# Nanobody substitutions against a stress-response A/B barrel protein

The target is a stress-response A/B barrel domain-containing protein from Bacillota, and the sequence used here may be a single domain of it.

Target sequence: MIRHVVMWKFRPGTEAEQNRFFEGLRGLQGVIPQLLRCEVAVNVGKGNYDAVLVSDFASLQDLETYKNDPRHKAVSALCKSIREDRVAVDYEF

The binder is a nanobody (VHH) of 125 residues.

Starting binder sequence: QVQLVESGGGVVQPGRSLRLSCAASGSTSDIEIMGWYRQAPGKQRELVASIVIALSYTNYADSVKGRFTISRDNSKNTMYLQMNSLKPEDTAVYYCYAIADDPGSPDSDPYYKYWGQGTQVTVSS

The two are predicted to dock like this:
Amino acid sequence: MIRHVVMWKFRPGTEAEQNRFFEGLRGLQGVIPQLLRCEVAVNVGKGNYDAVLVSDFASLQDLETYKNDPRHKAVSALCKSIREDRVAVDYEF
Amino acid sequence: QVQLVESGGGVVQPGRSLRLSCAASGSTSDIEIMGWYRQAPGKQRELVASIVIALSYTNYADSVKGRFTISRDNSKNTMYLQMNSLKPEDTAVYYCYAIADDPGSPDSDPYYKYWGQGTQVTVSS
Repeated sequence: MIRHVVMWKFRPGTEAEQNRFFEGLRGLQGVIPQLLRCEVAVNVGKGNYDAVLVSDFASLQDLETYKNDPRHKAVSALCKSIREDRVAVDYEF
Repeated sequence: QVQLVESGGGVVQPGRSLRLSCAASGSTSDIEIMGWYRQAPGKQRELVASIVIALSYTNYADSVKGRFTISRDNSKNTMYLQMNSLKPEDTAVYYCYAIADDPGSPDSDPYYKYWGQGTQVTVSS
């Protein structure tokens, strides 16, 4: 199993776009078969990043299939329009 | 892989309108975002407007909301910026930009950003 973890910083004043992005990510679960688990959460602490995604896949190939799905690409494009930073870790469990 | 060509800049009086065009060519099917930045002399380049193509979602800087409209002609790969009620503060070089997917990169969420050459807009009496 592969866990895909992503954190973002967003441009100030983009809260409406951020919420649309988070809803978009959550809406892919049950739609894209390779996406086994999807959790999106906003940082409530004093950390450096604004939000996190935790998502699960059967393999790295399934993660790549998910990334290339047109429905995921549309949601990801909204993030690219508002994000200032992105970090990601993919690990086996 | 993407070329962007702006047109429509010029000199106008305050309160008048201009329409900027940006024609995209090359690998245009990979374009995910198109938009406009501007740069006034001595200032940093700032976002004016953008559109997320797959969502038809538009975003505007607060300083131009209600006066500027971004739109796109899907059949011509051309983006427009309608600029109404122009003010001297809108004087700048306007740059078309695009963000395109990078399917060949090993990076986890890569993309390319492309810029046009810029077109001058001058608002003065």

The site is mostly helical. It has a nonpolar patch at target A74, A77 and L78, basic residues including target K67, K73, K80, R83 and R86, and the charged target pair E17 and R20. Both chains are numbered sequentially, with no antibody numbering scheme.

All structures and binding changes here are computed predictions, not measurements. Each trial alters the running best, initially the starting binder, and is compared with it. Substitutions are always in the binder.

## Trial 1: E to Y at position 32, N to E at position 59, D to Y at position 109

Binder E32, in CDR1, packs on target A77 and forms a salt bridge with K80. In CDR2, N59 only grazes target R11 and E17. In CDR3, D109 pairs with target K80, R83 and R86.

The predicted effect on binding is strongly negative, and the set is dropped. The variant has no reliable pose. Removing two acids that face basic residues is a plausible cause, but the three substitutions cannot be separated.

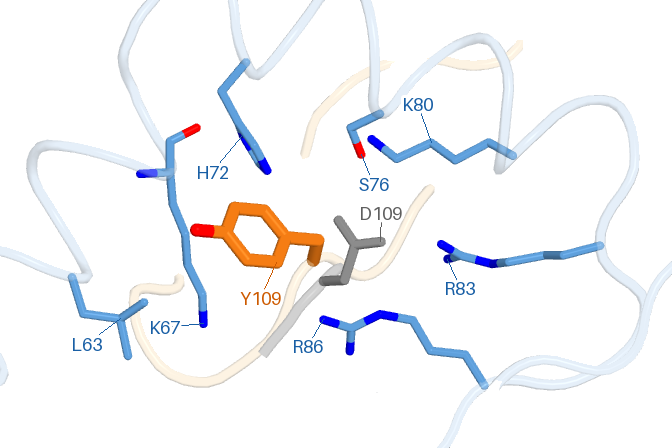
D to Y at position 109, overlaid on the earlier pose near target K80, R83 and R86, with the old side chain gray, the new one orange and target residues blue. These views use one predicted model apiece and draw its polar contacts as dashes; only those that persist from model to model count as bonds in the text.

## Trial 2: Y to D at position 111

Binder Y111, in CDR3, rests against target K80.

The variant's affinity is estimated to be close to that of the running best, so Y111 stays. D111 forms a salt bridge with target R83, and binder D107 gains a backbone hydrogen bond to target R86. However, binder D109 loses its salt bridges to target K80 and R83 and its packing on R86. The added acid seems to redistribute charge pairs without a net gain.

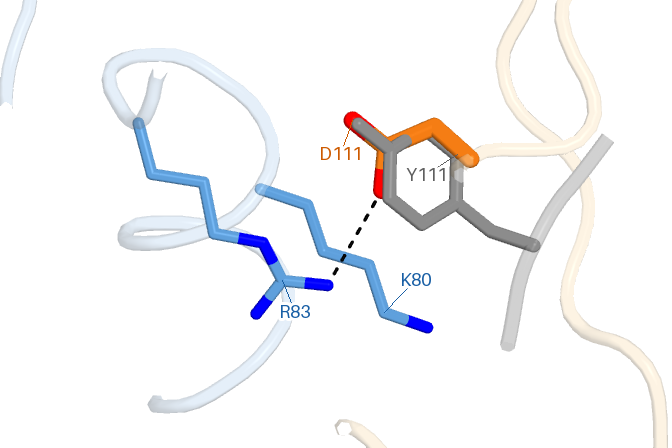
Y to D at position 111, with target K80 and R83.

## Trial 3: S to R at position 108

Binder S108, in CDR3, makes a backbone hydrogen bond to target K67 and a hydrogen bond to R86.

The modelled interface is likely as good as that of the running best, which is unchanged. R108 finds no lasting contact with the target, suggesting that the serine's hydrogen bonds contribute little.

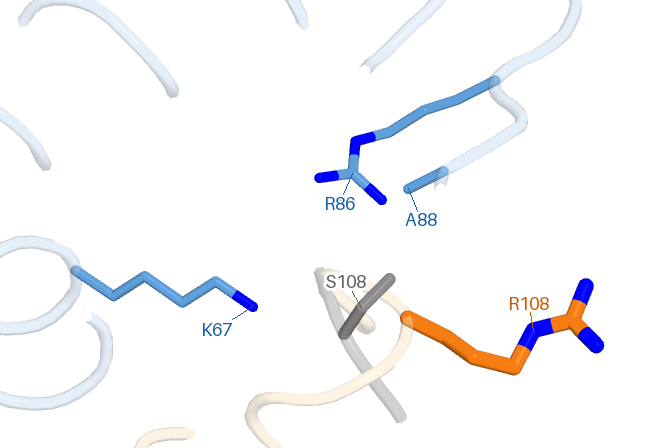
S to R at position 108, with target K67, R86 and A88.

## Trial 4: E to K at position 32, I to S at position 33, Y to E at position 111

Binder E32 pairs with target K80 and touches A77. Its CDR1 neighbor I33 packs on target K80 and S81, and binder Y111 also leans on K80.

With these in place, the binder is predicted to fall far short of the running best, and none is kept. No dependable pose emerges. A lysine facing target K80 could be repelled, and serine offers less nonpolar surface, but neither is tested alone.

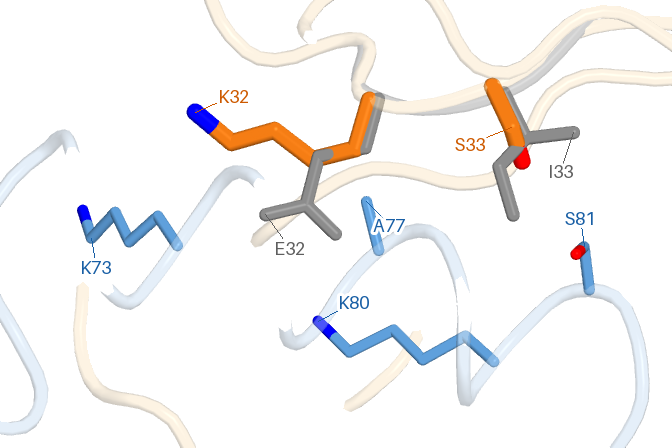
I to S at position 33 and E to K at position 32, overlaid on the earlier pose near target K73, A77, K80 and S81.

## Trial 5: I to V at position 33

Binder I33 lies against target K80 and S81.

The variant is expected to bind more tightly and becomes the running best. V33 packs on target A77 and S81, while binder I99 now packs on target K80. Valine is still branched and nonpolar but has one carbon fewer, which may let the neighboring loops settle better against the helix.

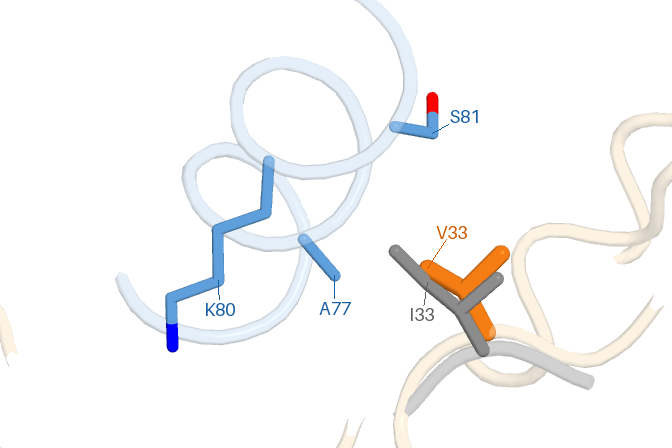
I to V at position 33, with target A77, K80 and S81.

## Trial 6: Y to K at position 111

In the running best, binder Y111 packs on target K80 and R83.

If this substitution is applied, predicted binding stays flat, so it is not adopted. K111 makes no persistent contact, and binder D109 loses its hold on target R86 and its backbone bond to R83. Binder D107 takes over the R86 salt bridge, while binder D101 and P106 pack on target K73 and K67, respectively. CDR3 appears able to compensate by trading contacts.

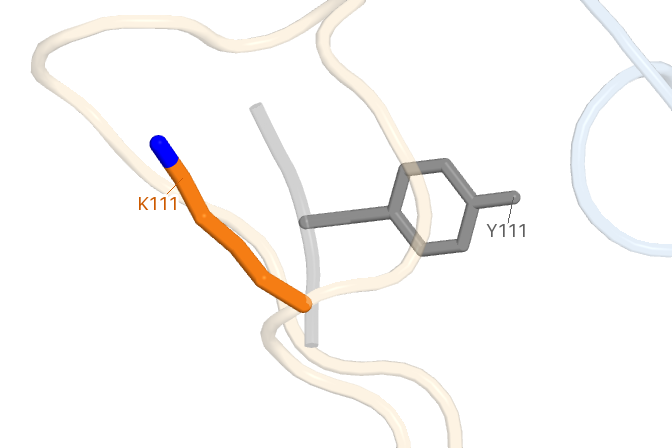
Y to K at position 111, with no target residue close enough to be drawn.

## Trial 7: V to P at position 52, S to G at position 108, D to V at position 109

Binder V52, in CDR2, covers target A77 and L78. S108 hydrogen-bonds to target K67 and R86, and D109 forms salt bridges with target R83 and R86.

The computed effect on binding is strongly negative, and the set is discarded. The binder cannot be placed with confidence. Proline may distort CDR2, and valine cannot pair with arginine, though each one's share is unknown.

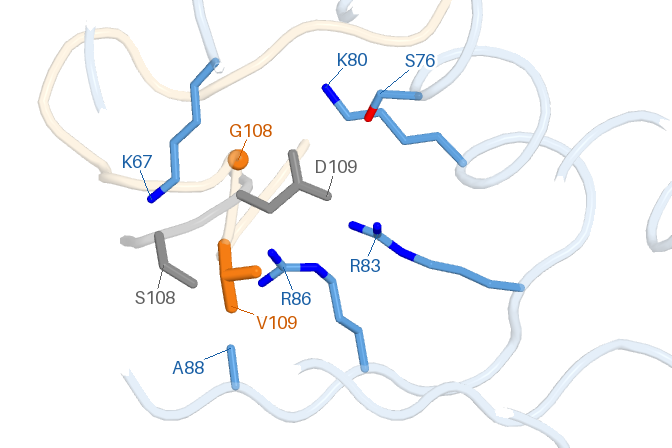
D to V at position 109 and S to G at position 108, with target K67, K80, R83 and R86.

## Trial 8: E to Q at position 32

Binder E32 touches target A77 and pairs its charge with K80.

The estimated affinity is about that of the running best, and E32 remains. Q32 keeps the packing on target A77 and hydrogen-bonds to K80. A neutral polar group with the same reach seems to serve as well as the acid.

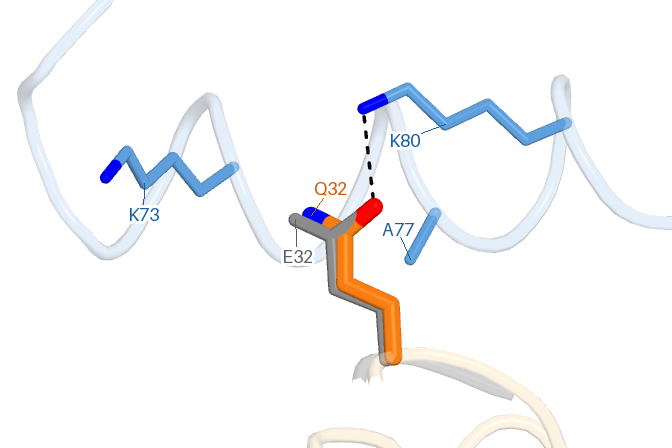
E to Q at position 32, with target K73, A77 and K80.

## Trial 9: I to Y at position 99

Binder I99, in CDR3, packs against target K80.

The modelled interface is likely much worse than that of the running best, so I99 is retained. Y99 still touches target K80, but binder E32 loses its packing on target A77, and binder D109 loses its backbone bond to target R83. The larger ring may push both loops out of position.

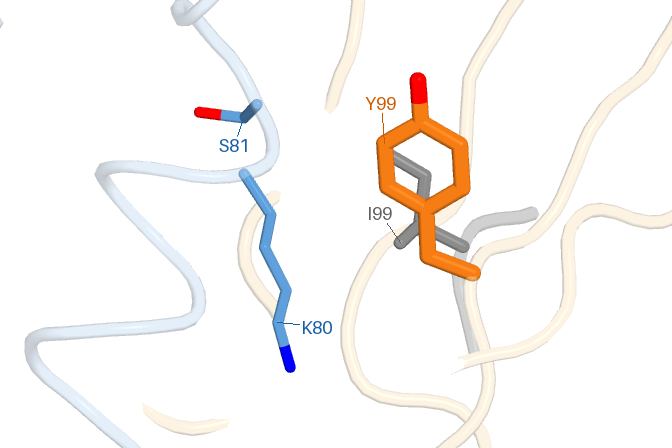
I to Y at position 99, with target K80 and S81.

## Trial 10: D to G at position 102

Binder D102, in CDR3, has no stable contact with the target.

With glycine in place, the binder appears to match the running best in predicted binding, and the substitution is set aside. G102 makes no stable contact either. An acid without a partner seems to add little, even at this basic site.

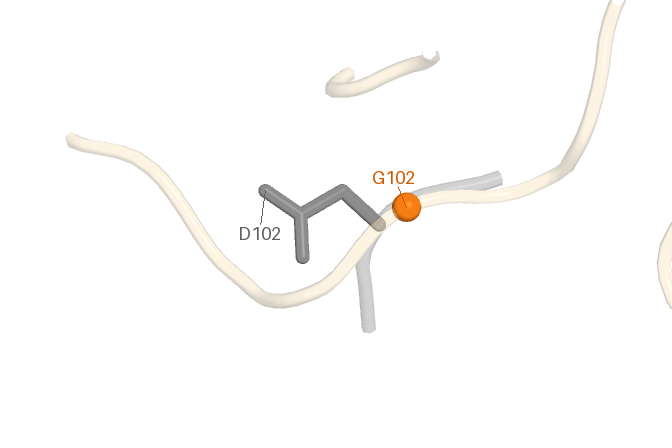
D to G at position 102, with no target residue near enough to be drawn.

## Trial 11: Y to P at position 57

Binder Y57, in CDR2, lies across target E17, R20 and L78.

The variant is expected to bind far more weakly than the running best and is dropped. It yields no trustworthy pose. Proline removes the broad aromatic surface and constrains the backbone, and either change could be responsible.

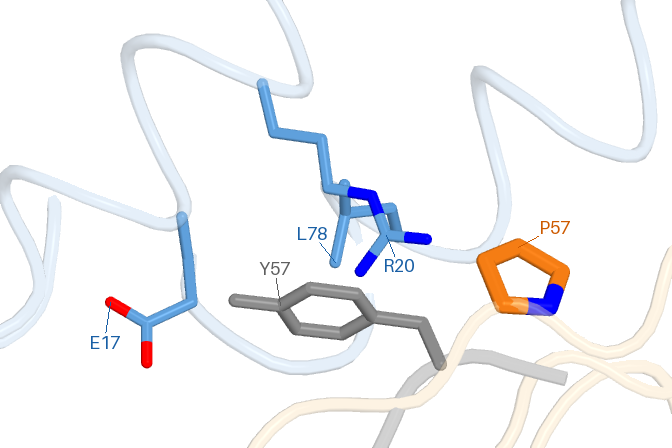
Y to P at position 57, with target E17, R20 and L78.

## Trial 12: N to Q at position 59

In the running best, binder N59 hydrogen-bonds to target E17.

With this substitution applied, predicted binding goes up, and the variant becomes the running best. Q59 hydrogen-bonds to target R11 and S81 and packs on E17. The extra methylene probably lets the same amide group reach two partners that asparagine cannot.

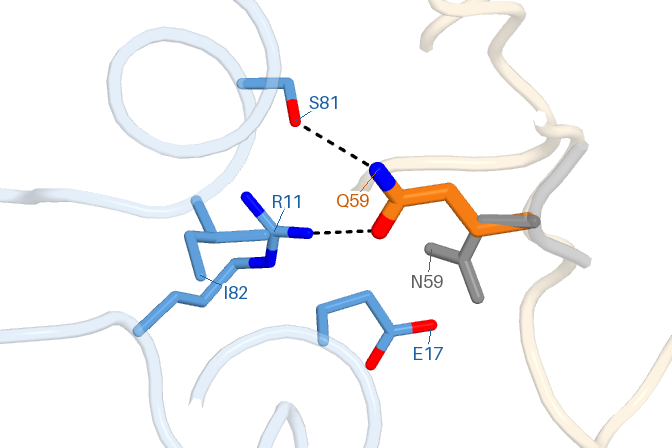
N to Q at position 59, with target R11, E17, S81 and I82.

## Trial 13: D to E at position 101, S to P at position 108, P to E at position 110

All three positions are in CDR3. Binder D101 forms a salt bridge with target K73, S108 hydrogen-bonds to target K67 and R86, and P110 just brushes target K80.

The predicted effect on binding is positive, and all three carry forward. E101 keeps the salt bridge, and E110 remains marginal. P108 packs on target K67, N68 and K73 and makes a backbone hydrogen bond to K80. Binder D107 and D109 gain salt bridges with target K67, though D109 loses the one with R83, and binder E32 gains packing on target K80. Proline may hold the loop in a favorable shape, but no variant isolates its contribution.

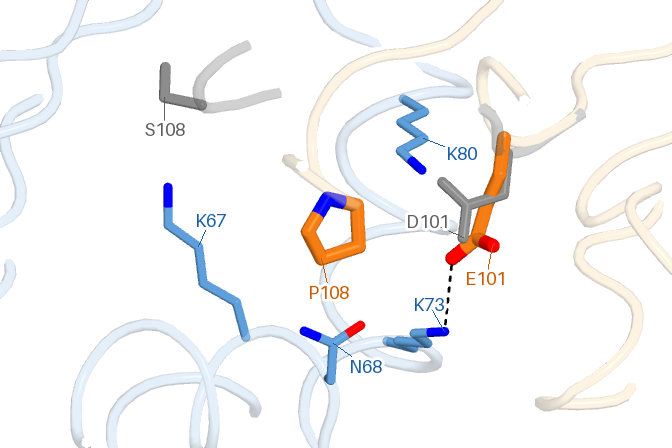
S to P at position 108 and D to E at position 101, with target K67, N68, K73 and K80.

## Trial 14: D to G at position 109

Binder D109 now forms salt bridges with target K67 and R86, packs on R86, hydrogen-bonds to S76 and makes a backbone bond to R83.

The variant's estimated affinity is lower than that of the running best, so D109 stays. G109 keeps only the backbone bond. The loss probably reflects the missing carboxylate, which links several target residues, and perhaps a looser loop.

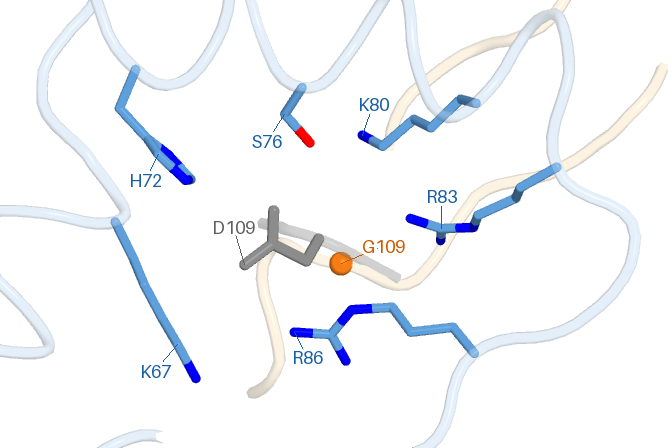
D to G at position 109, with target K67, S76, R83 and R86.

## Trial 15: Y to N at position 57

Binder Y57 packs on target E17, R20 and L78, and here also hydrogen-bonds to E17.

The modelled interface is likely worse than that of the running best, and tyrosine is kept. N57 makes only glancing contact with the same three residues. As proline also fares poorly here, the position appears to need the ring's reach and surface, which a short polar side chain cannot supply.

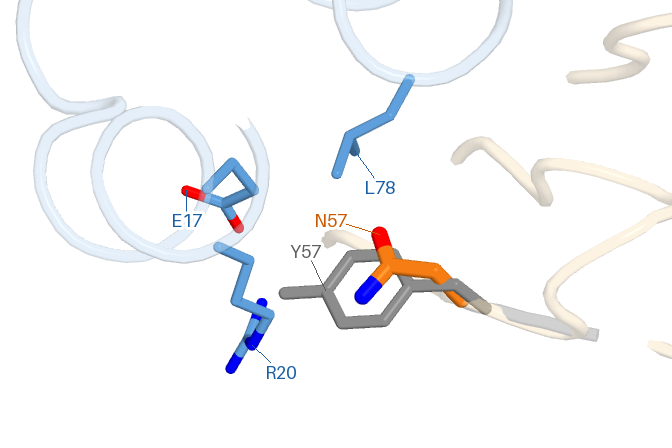
Y to N at position 57, with target E17, R20 and L78.

## Trial 16: E to Q at position 32, V to L at position 33, Y to I at position 57

Binder E32 packs on target A77 and K80 and pairs with the lysine's charge. V33 sits on target A77 and S81, and Y57 spans target E17, R20 and L78.

With these in place, the binder is predicted to underperform the running best by a wide margin, and the set is dropped. Its pose is uncertain. Q32 alone is neutral in trial 8, on an earlier design, so crowding by L33 or loss of the ring at position 57 is the likelier cause.

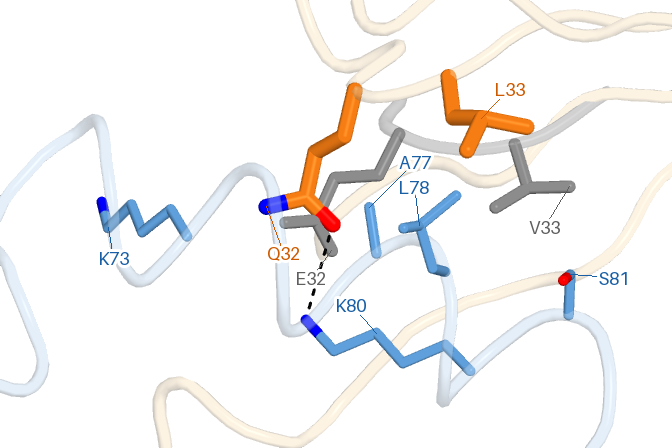
E to Q at position 32 and V to L at position 33, with target A77, L78, K80 and S81.

## Trial 17: Y to I at position 111

Binder Y111 rests on target K80 and R83.

The variant is expected to bind about as tightly as the running best, which stands. I111 packs on the same two residues. Binder E110 gains a backbone hydrogen bond to target K80, while binder E32 loses its packing there. With aspartate and lysine also tolerated, position 111 seems to have little preference.

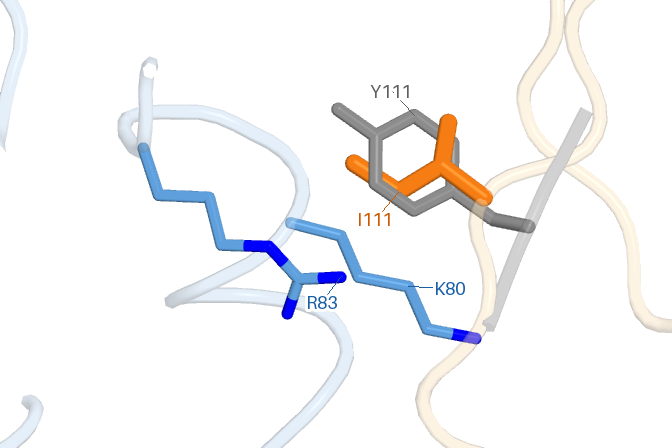
Y to I at position 111, with target K80 and R83.

## Trial 18: T to A at position 58, Q to N at position 59, E to D at position 101

Binder T58, in CDR2, has no consistent target contact. Q59 hydrogen-bonds to target R11 and S81 and packs on E17, and E101 pairs with target K73.

If these are applied, predicted binding goes down, so none is kept. A58 makes no steady contact, and D101 keeps the salt bridge. N59 packs on target E17 but loses both hydrogen bonds. That loss is the likeliest cause, in line with trial 12, although the other two substitutions may contribute.

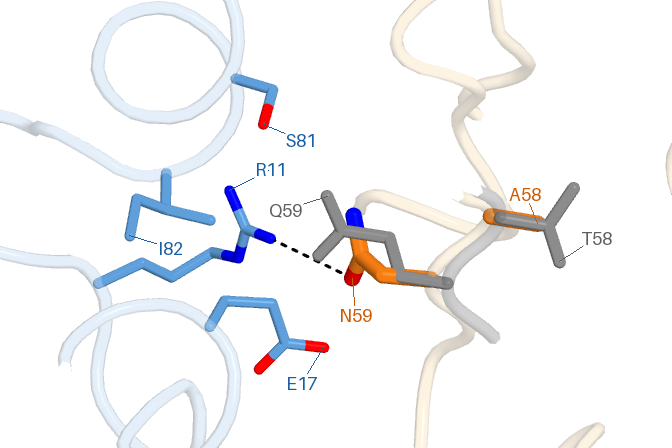
Q to N at position 59 and T to A at position 58, with target R11, E17, S81 and I82.

## The best design and what the target wants

The best design comes from trial 13. It carries I to V at position 33, N to Q at position 59, D to E at position 101, S to P at position 108 and P to E at position 110. Its predicted binding is far better than that of the starting binder, and its interface is modelled with confidence.

Final binder sequence: QVQLVESGGGVVQPGRSLRLSCAASGSTSDIEVMGWYRQAPGKQRELVASIVIALSYTQYADSVKGRFTISRDNSKNTMYLQMNSLKPEDTAVYYCYAIAEDPGSPDPDEYYKYWGQGTQVTVSS

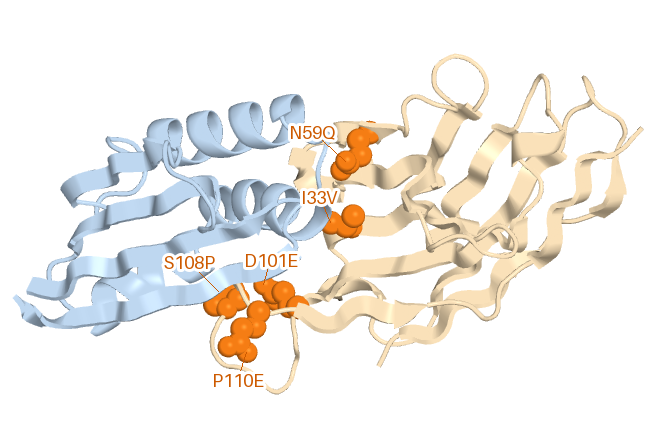
The final complex, with the target pale blue, the binder pale orange and the side chains that differ from the start as orange spheres.

The predictions favor compact nonpolar side chains against the target helix: binder V33 on target A77 and S81, and binder I99 on target K80. Binder V52, A54 and L55 cover the patch at target A74, A77 and L78, though none is tested alone. Toward target R11, E17 and R20, reach appears to matter, with an aromatic ring favored at binder position 57 and a long amide at 59.

At the target's basic residues, the predictions favor well-placed acids, most clearly binder D109 between target K67 and R86. Binder E101 and D107 add charge pairs, and P108 adds packing, although E101 and P108 are supported only as part of a set. Binder position 32 accepts glutamate or glutamine, while 102 and 111 tolerate the substitutions tried.

The predictions argue against a bulky ring at binder position 99, losing the tyrosine at 57, shortening the amide at 59 and removing the acid at 109. Acidic residues appear to help only where they add to the pairing already present.